# Designing a minibinder against RsfS

The target is the ribosomal silencing factor RsfS from Bacteroidota, a protein that keeps the two ribosomal subunits from joining.

Target sequence: MSTQVKVKRRSKLVAEELTDLIVDSIQEIKGKNIVKLDLRLLEDAPTDFFIICEGTSTTQVKGISDNIQRRLKETGLLASHVEGERNALWICLDYFTVVVHVFYPETRHFYELEDLWGDATITQYGSL

Starting binder, a helical design of 93 residues: MTIEEKLFIRFSEEVFFIIDSVLLMFKFPEKKYSRRKERKRKKRILKFLRKMARSKDEENRKVILKLIKFFEETPASDLDYEAFEKFLEKLAQ

Structure prediction before any mutation:
Amino acid sequence: MSTQVKVKRRSKLVAEELTDLIVDSIQEIKGKNIVKLDLRLLEDAPTDFFIICEGTSTTQVKGISDNIQRRLKETGLLASHVEGERNALWICLDYFTVVVHVFYPETRHFYELEDLWGDATITQYGSL
Amino acid sequence: MTIEEKLFIRFSEEVFFIIDSVLLMFKFPEKKYSRRKERKRKKRILKFLRKMARSKDEENRKVILKLIKFFEETPASDLDYEAFEKFLEKLAQ
């Protein structure tokens, strides 16, 4: 839980470009119900963007997370914190300016993060 | 043992993730905070925790209620990462 909020040398990608790569990585594994929350105008937001998506099984949730991490590592970027991989009901990937939430569907429904941050600007993506 | 390790061992994955989500809300360094920003953050944290208090797991609910009490009783101007971390150290013992 104590996170290292700094990655030693982060990628040159600006936050919005990073979200594009993350969304593409989710789509590669057929992740579903992909949503981007733009939090930049919210005074109390802890980051610039949330990316929220789901897999239809815990195996797919883990696969989506692994593919995001693989693709971003290729650009020189490692998550400062990764949480939830053991049960893969809710995996959180912290990339400092972007936080990714990969959910099993029932878990997404219970936590309702989109409602909690309902004052954000929301973009909905299609799966490939 | 680090606070992360203590929390991970002490609590269910649900509670651990709830705490981690709250810690995320303290992530950005504070600089000239307005009291309005501090109040908004406290309000959003409490909204989140009150939703999580709907957990069907009685042990999880007990921990969530302790979190709610801490945030309700602590003025927004006193809520920072260090204050919450101190509370978590005590909670994890």

The site on the target spans a sheet face (His81, Glu83, Trp90, Cys92), an acidic loop (Glu43 to Thr47) and a partly helical stretch (Phe110 to Asp119). All structures and binding effects here are computed, not measured. Each variant mutates the best design so far and is compared with it, and only improvements are carried forward.

## Helix 3 and its surroundings

Do phenylalanine 28 to tryptophan, arginine 44 to methionine and serine 55 to valine together raise binding?

Result: They don't; predicted binding falls sharply, and the binder cannot be placed reliably. Its Arg44 normally forms salt bridges with target Asp44 and Asp119 and a hydrogen bond to the backbone of target Leu116. Methionine can do neither, a plausible cause, though the other mutations may contribute.

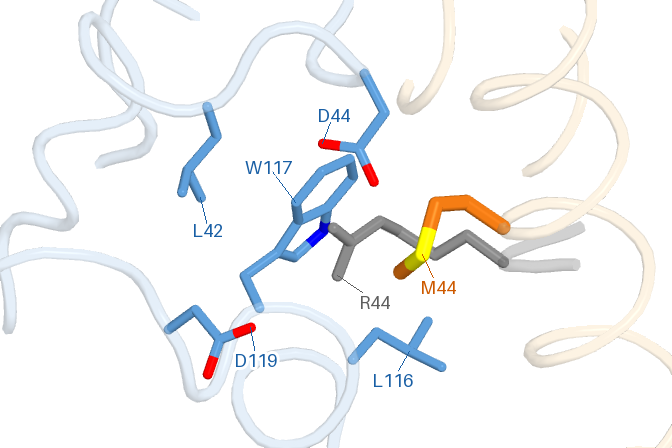
Arginine 44 (gray) to methionine (orange), with target Asp44, Leu116, Trp117 and Asp119 in blue. The close-ups each come from a single predicted structure, whose polar contacts are dashed; the text counts only contacts that most of the models share.

How does a variant with glutamate 4 to isoleucine, isoleucine 19 to leucine and phenylalanine 48 to isoleucine bind?

Result: It is predicted to bind more weakly. Only position 48 has a steady partner, target Leu116, which isoleucine keeps. Binder Met52 loses target Phe110, so nearby packing may loosen.

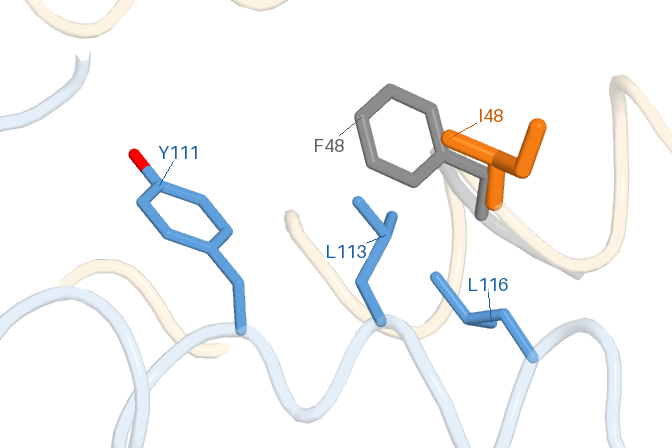
Phenylalanine 48 to isoleucine, with target Tyr111, Leu113 and Leu116.

Does the lysine 37 to alanine variant bind less well?

Result: No, about as well in the model. Alanine still touches target Glu43, suggesting that the charge is dispensable, although the binder shifts and trades contacts elsewhere.

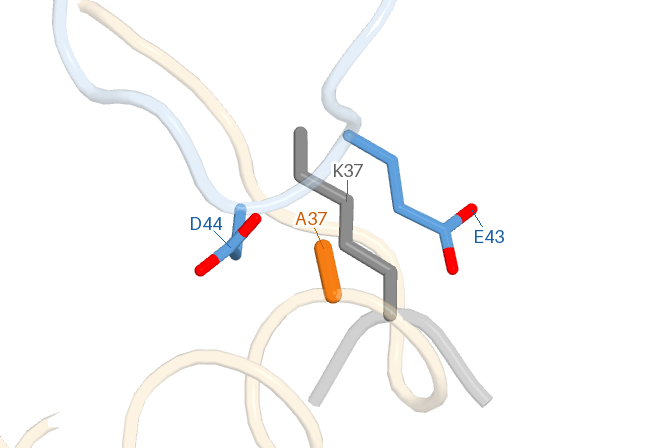
Lysine 37 to alanine, with target Glu43 and Asp44.

What is the effect of phenylalanine 16 to aspartate, isoleucine 19 to valine and arginine 44 to lysine?

Result: Unfavourable: predicted binding suffers. Binder Asp16 loses the ring's contact with target Glu83, whose like charge may repel it. Binder Lys44 keeps arginine's salt bridges and hydrogen bond but no longer packs against target Leu116. Either loss could matter.

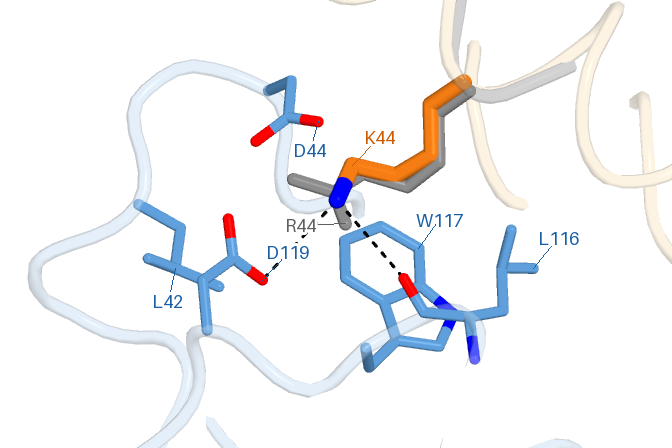
Arginine 44 to lysine, with target Asp44, Leu116 and Asp119.

With phenylalanine 8 to arginine, phenylalanine 28 to serine and phenylalanine 48 to isoleucine, would the binder hold on more firmly?

Result: No, less firmly, by prediction. Binder Arg8 pairs with target Glu83, but position 28 lets go of target Ala45, Pro46 and Thr47, and binder Lys51 loses its salt bridge to target Asp115. No single mutation can be blamed.

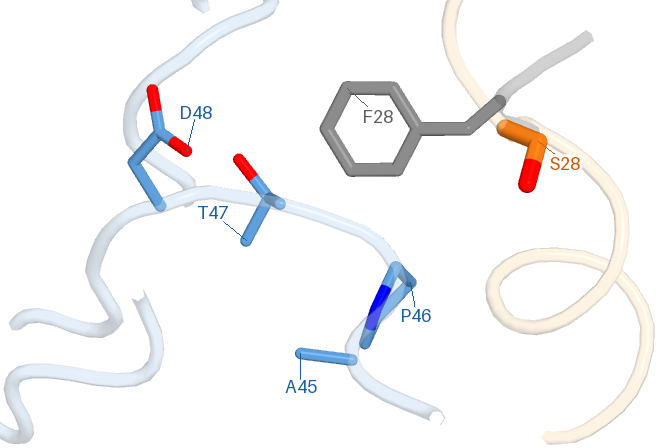
Phenylalanine 28 to serine, with target Ala45, Pro46 and Thr47.

Is combining glutamate 13 to isoleucine, glutamate 14 to isoleucine and arginine 44 to phenylalanine an improvement?

Result: No, it is a large predicted step backward, with no dependable bound structure. Isoleucine cannot reproduce binder Glu13's hydrogen bond to target Asn87, and phenylalanine offers the target's aspartates no countercharge. Both may contribute.

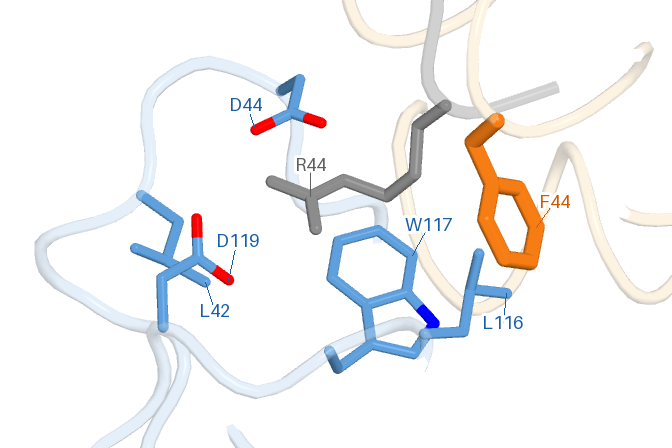
Arginine 44 to phenylalanine, overlaid on the earlier pose, with target Asp44, Trp117 and Asp119.

Do methionine 25 to phenylalanine, phenylalanine 28 to leucine and arginine 44 to leucine raise binding?

Result: They don't; computed binding drops steeply, and the binder's placement is uncertain. Every variant with an uncharged residue 44 fares this way, which points to that charge, although it is never changed alone.

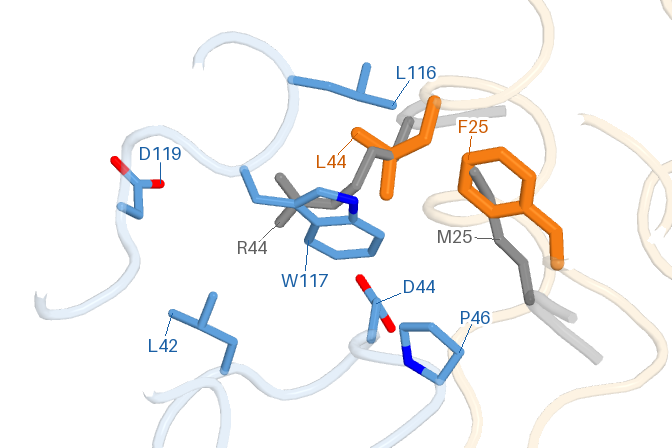
Arginine 44 to leucine and methionine 25 to phenylalanine, with target Asp44, Pro46 and Trp117.

How does a variant with isoleucine 3 to threonine, lysine 47 to asparagine and serine 55 to glutamine compare?

Result: Its modelled binding is weaker. Binder Gln55 reaches target Phe110, but position 47 loses target Leu116 and helix 2 rearranges its contacts. The losses apparently outweigh the gains.

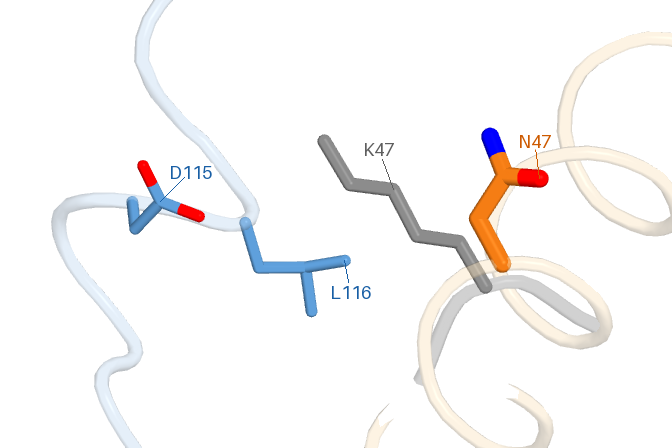
Lysine 47 to asparagine, with target Asp115 and Leu116.

## The sheet face and its flanks

Does a variant with aspartate 20 to tyrosine, lysine 37 to alanine and serine 55 to lysine bind less well?

Result: No, it is predicted to bind far better and becomes the best design so far. Position 20 trades a hydrogen bond to target His81 for packing against target Glu83 and Cys92, removing an acid near another acid. Where serine only grazes target Phe110, binder Lys55 lies against it, hydrogen-bonds to its backbone and pairs with target Glu112. Since the alanine is neutral alone, positions 20 and 55 probably supply the gain, in unknown shares.

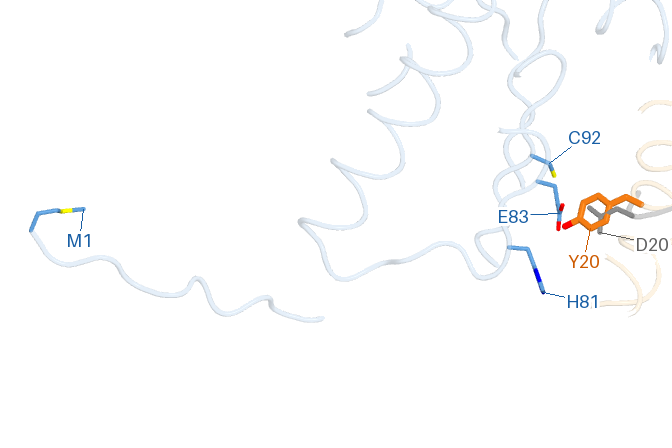
Aspartate 20 to tyrosine, with target His81, Glu83 and Cys92.

What effect does arginine 36 to lysine have?

Result: Neutral: predicted binding is essentially unaltered. Lysine still touches target Glu43 but loses the salt bridge, which seems to add little.

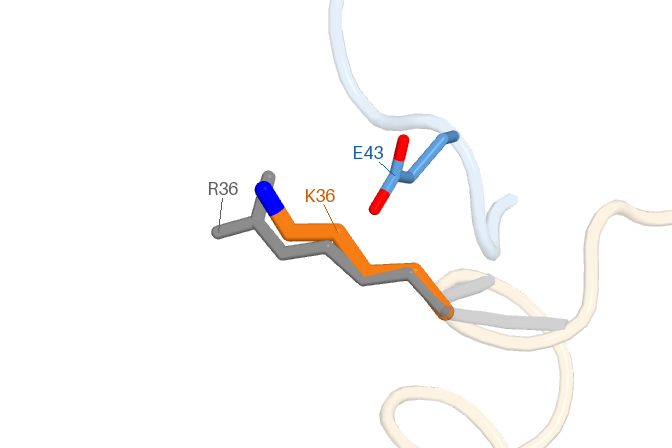
Arginine 36 to lysine, with target Glu43.

Would phenylalanine 17 to tryptophan give a firmer hold?

Result: Yes, the predicted hold is firmer, and the mutation is kept. Tryptophan retains target Glu83, Gly84 and Trp90 and adds target Cys92 and Tyr111. The larger ring probably fills the space between sheet and helix better.

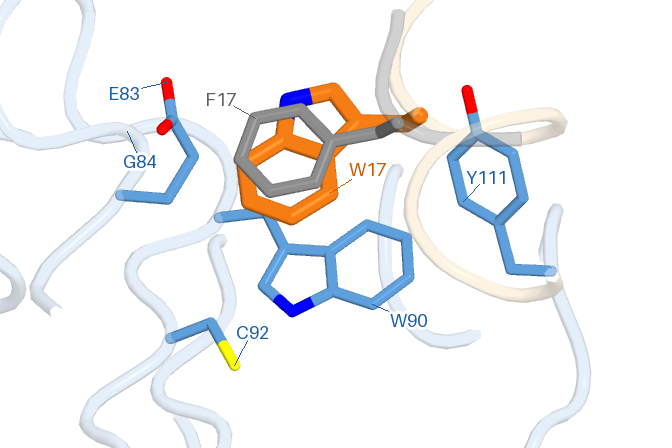
Phenylalanine 17 to tryptophan, with target Glu83, Trp90, Cys92 and Tyr111.

Is phenylalanine 8 to lysine an improvement?

Result: No, it is predicted to be on par and is set aside. Packing against target Arg86 gives way to a salt bridge with target Glu83, apparently an even trade.

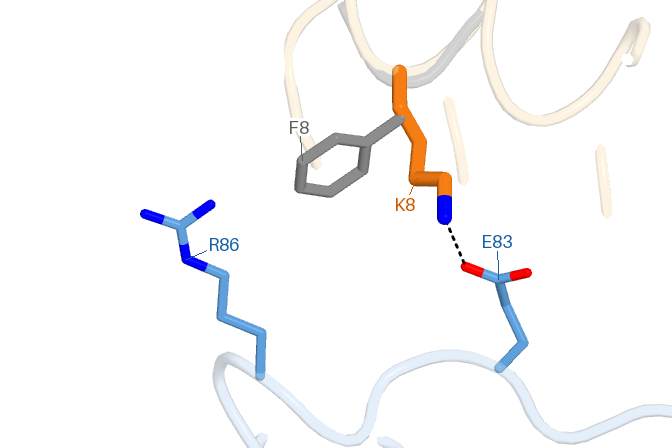
Phenylalanine 8 to lysine, with target Glu83 and Arg86.

## Along the acidic loop

Does tyrosine 33 to leucine raise binding?

Result: It doesn't; computed binding is flat. Leucine gives up packing against target Asp44 and a hydrogen bond to the backbone of target Ala45. The contacts do not explain why this costs so little.

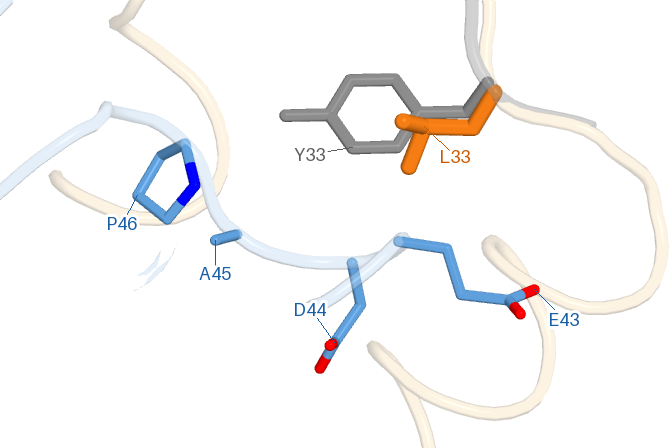
Tyrosine 33 to leucine, with target Glu43, Asp44 and Ala45.

How does the lysine 40 to arginine variant bind?

Result: It is expected to bind much as the best design so far does. Salt bridges to target Asp44 and Asp119 give way to one with target Glu43, so this acidic patch seems to accept either base.

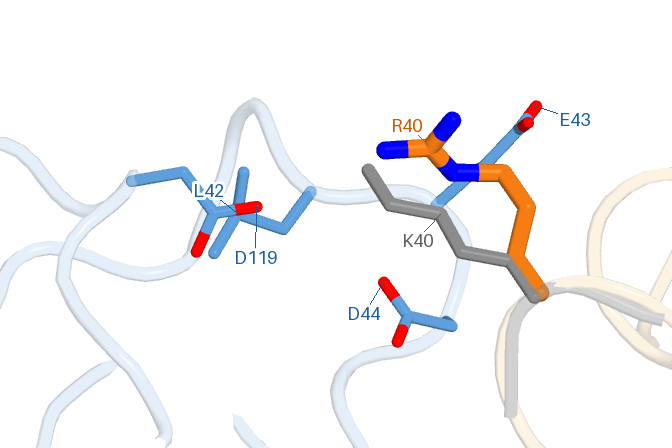
Lysine 40 to arginine, with target Glu43, Asp44 and Asp119.

Does a variant with glutamate 4 to leucine, phenylalanine 8 to lysine and phenylalanine 28 to asparagine bind less well?

Result: No, it is predicted to bind better, and all three mutations are carried forward. Binder Lys8 pairs with target Glu83, though that mutation alone is neutral. Binder Leu4 only brushes the target but may relieve repulsion from the same glutamate. Binder Asn28 gives up most of the ring's packing, while its neighbour Lys27 settles against target Asp94. The source of the gain is unresolved.

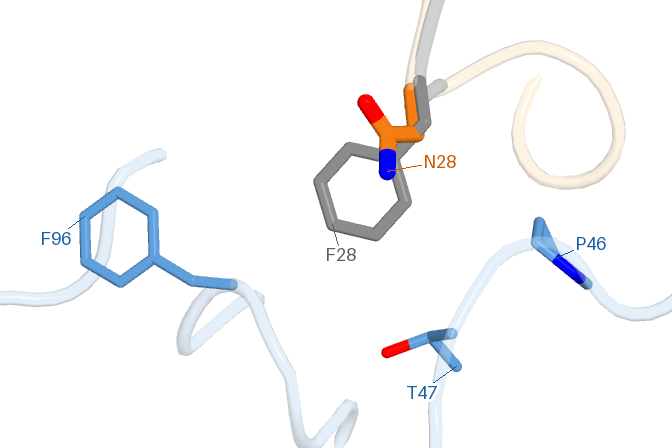
Phenylalanine 28 to asparagine, with target Pro46, Thr47 and Phe96.

## Helix 2 and the turn into helix 3

What is the effect of tyrosine 20 to phenylalanine, tyrosine 33 to phenylalanine and arginine 36 to glycine?

Result: Neutral: modelled binding hardly moves. Binder Phe20 keeps target His81, Glu83 and Cys92, suggesting that the ring matters more than the hydroxyl. Position 33's hydrogen bond to target Ala45 and position 36's salt bridge to target Glu43 again appear expendable.

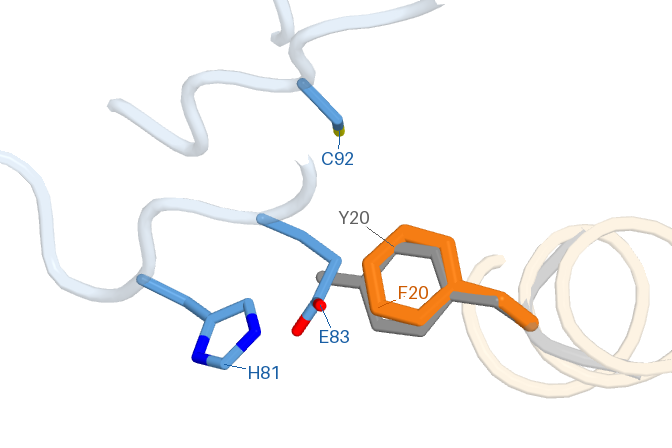
Tyrosine 20 to phenylalanine, with target His81, Glu83 and Cys92.

Would glutamate 14 to leucine make the binder hold on more firmly?

Result: No, about as firmly, by prediction. Both residues rest against target Phe110 and keep a backbone hydrogen bond with target Tyr111, neither of which should require a charge.

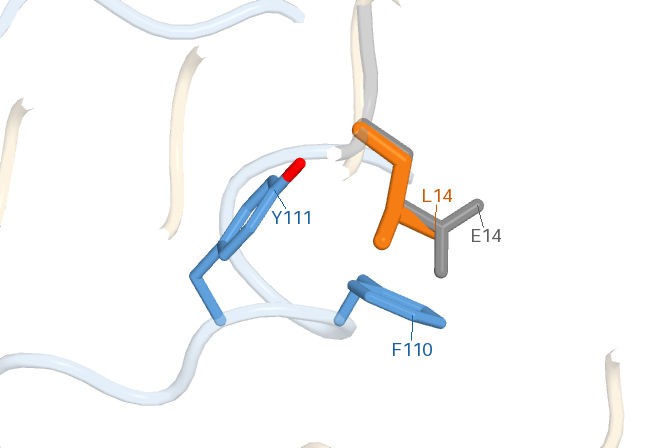
Glutamate 14 to leucine, with target Phe110 and Tyr111.

Is combining isoleucine 18 to leucine, serine 34 to threonine and alanine 37 to leucine an improvement?

Result: No, it is a predicted step backward. Positions 18 and 34 have little target contact either way. Binder Leu37 still touches target Glu43, while binder Arg36 stops packing there. Crowding is possible, but the long lysine is tolerated at 37 in the starting design, so the cause is unclear.

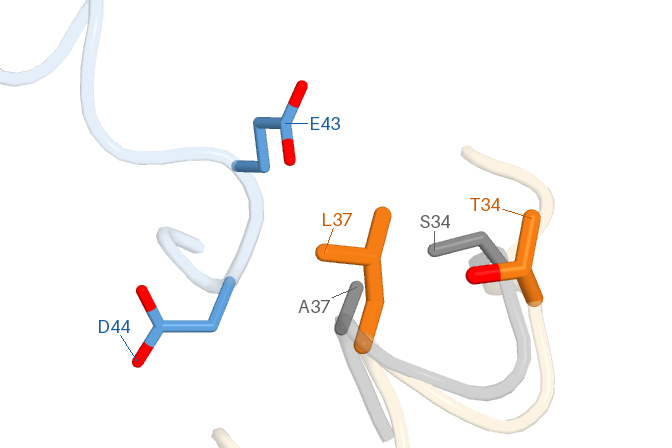
Alanine 37 to leucine and serine 34 to threonine, with target Glu43 and Asp44.

Do tryptophan 17 to phenylalanine, tyrosine 20 to isoleucine and methionine 25 to isoleucine raise binding?

Result: They don't; they lower predicted binding greatly. Positions 17 and 20 both lose target Glu83 and Cys92, though both touch target Trp90, while position 25 keeps target Trp117. Phenylalanine already trails tryptophan at 17, and removing the ring at 20 probably adds to the loss.

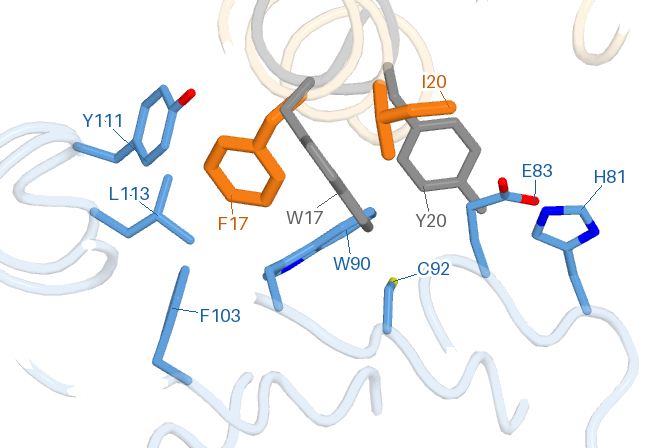
Tryptophan 17 to phenylalanine and tyrosine 20 to isoleucine, with target Glu83, Trp90, Cys92 and Tyr111.

## The whole interface

The best design overall carries Leu4, Lys8, Trp17, Tyr20, Asn28, Ala37 and Lys55, and is predicted to bind far better than the start, with a confidently modelled interface.

Final sequence: MTILEKLKIRFSEEVFWIIYSVLLMFKNPEKKYSRRAERKRKKRILKFLRKMARKKDEENRKVILKLIKFFEETPASDLDYEAFEKFLEKLAQ

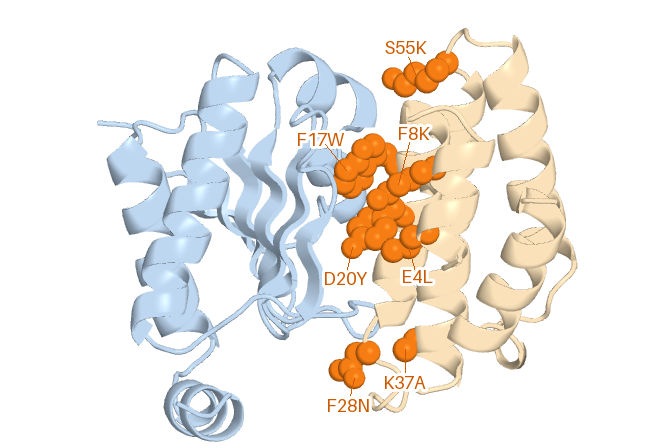
The final complex, with the target pale blue, the binder pale orange and side chains that differ from the start as orange spheres.

Against the target's sheet, the predictions favour large aromatic side chains on helix 2: tryptophan at 17 and tyrosine or phenylalanine at 20. On helix 3 they favour arginine at 44, which links target Asp44 and Asp119 while lying against target Leu116 and Trp117. Phenylalanine at 48, beside target Leu116, and lysine at 55, reaching target Phe110 and Glu112, also appear useful. Of these preferences, only the tryptophan is tested by a single mutation.

Binder positions 8, 14, 33, 36 and 40 tolerate the replacements tried there singly. The predictions argue most strongly against an uncharged residue at 44 and against shrinking 17 and 20 together. More tentatively, they disfavour isoleucine at 48 and acidic side chains near target Glu83.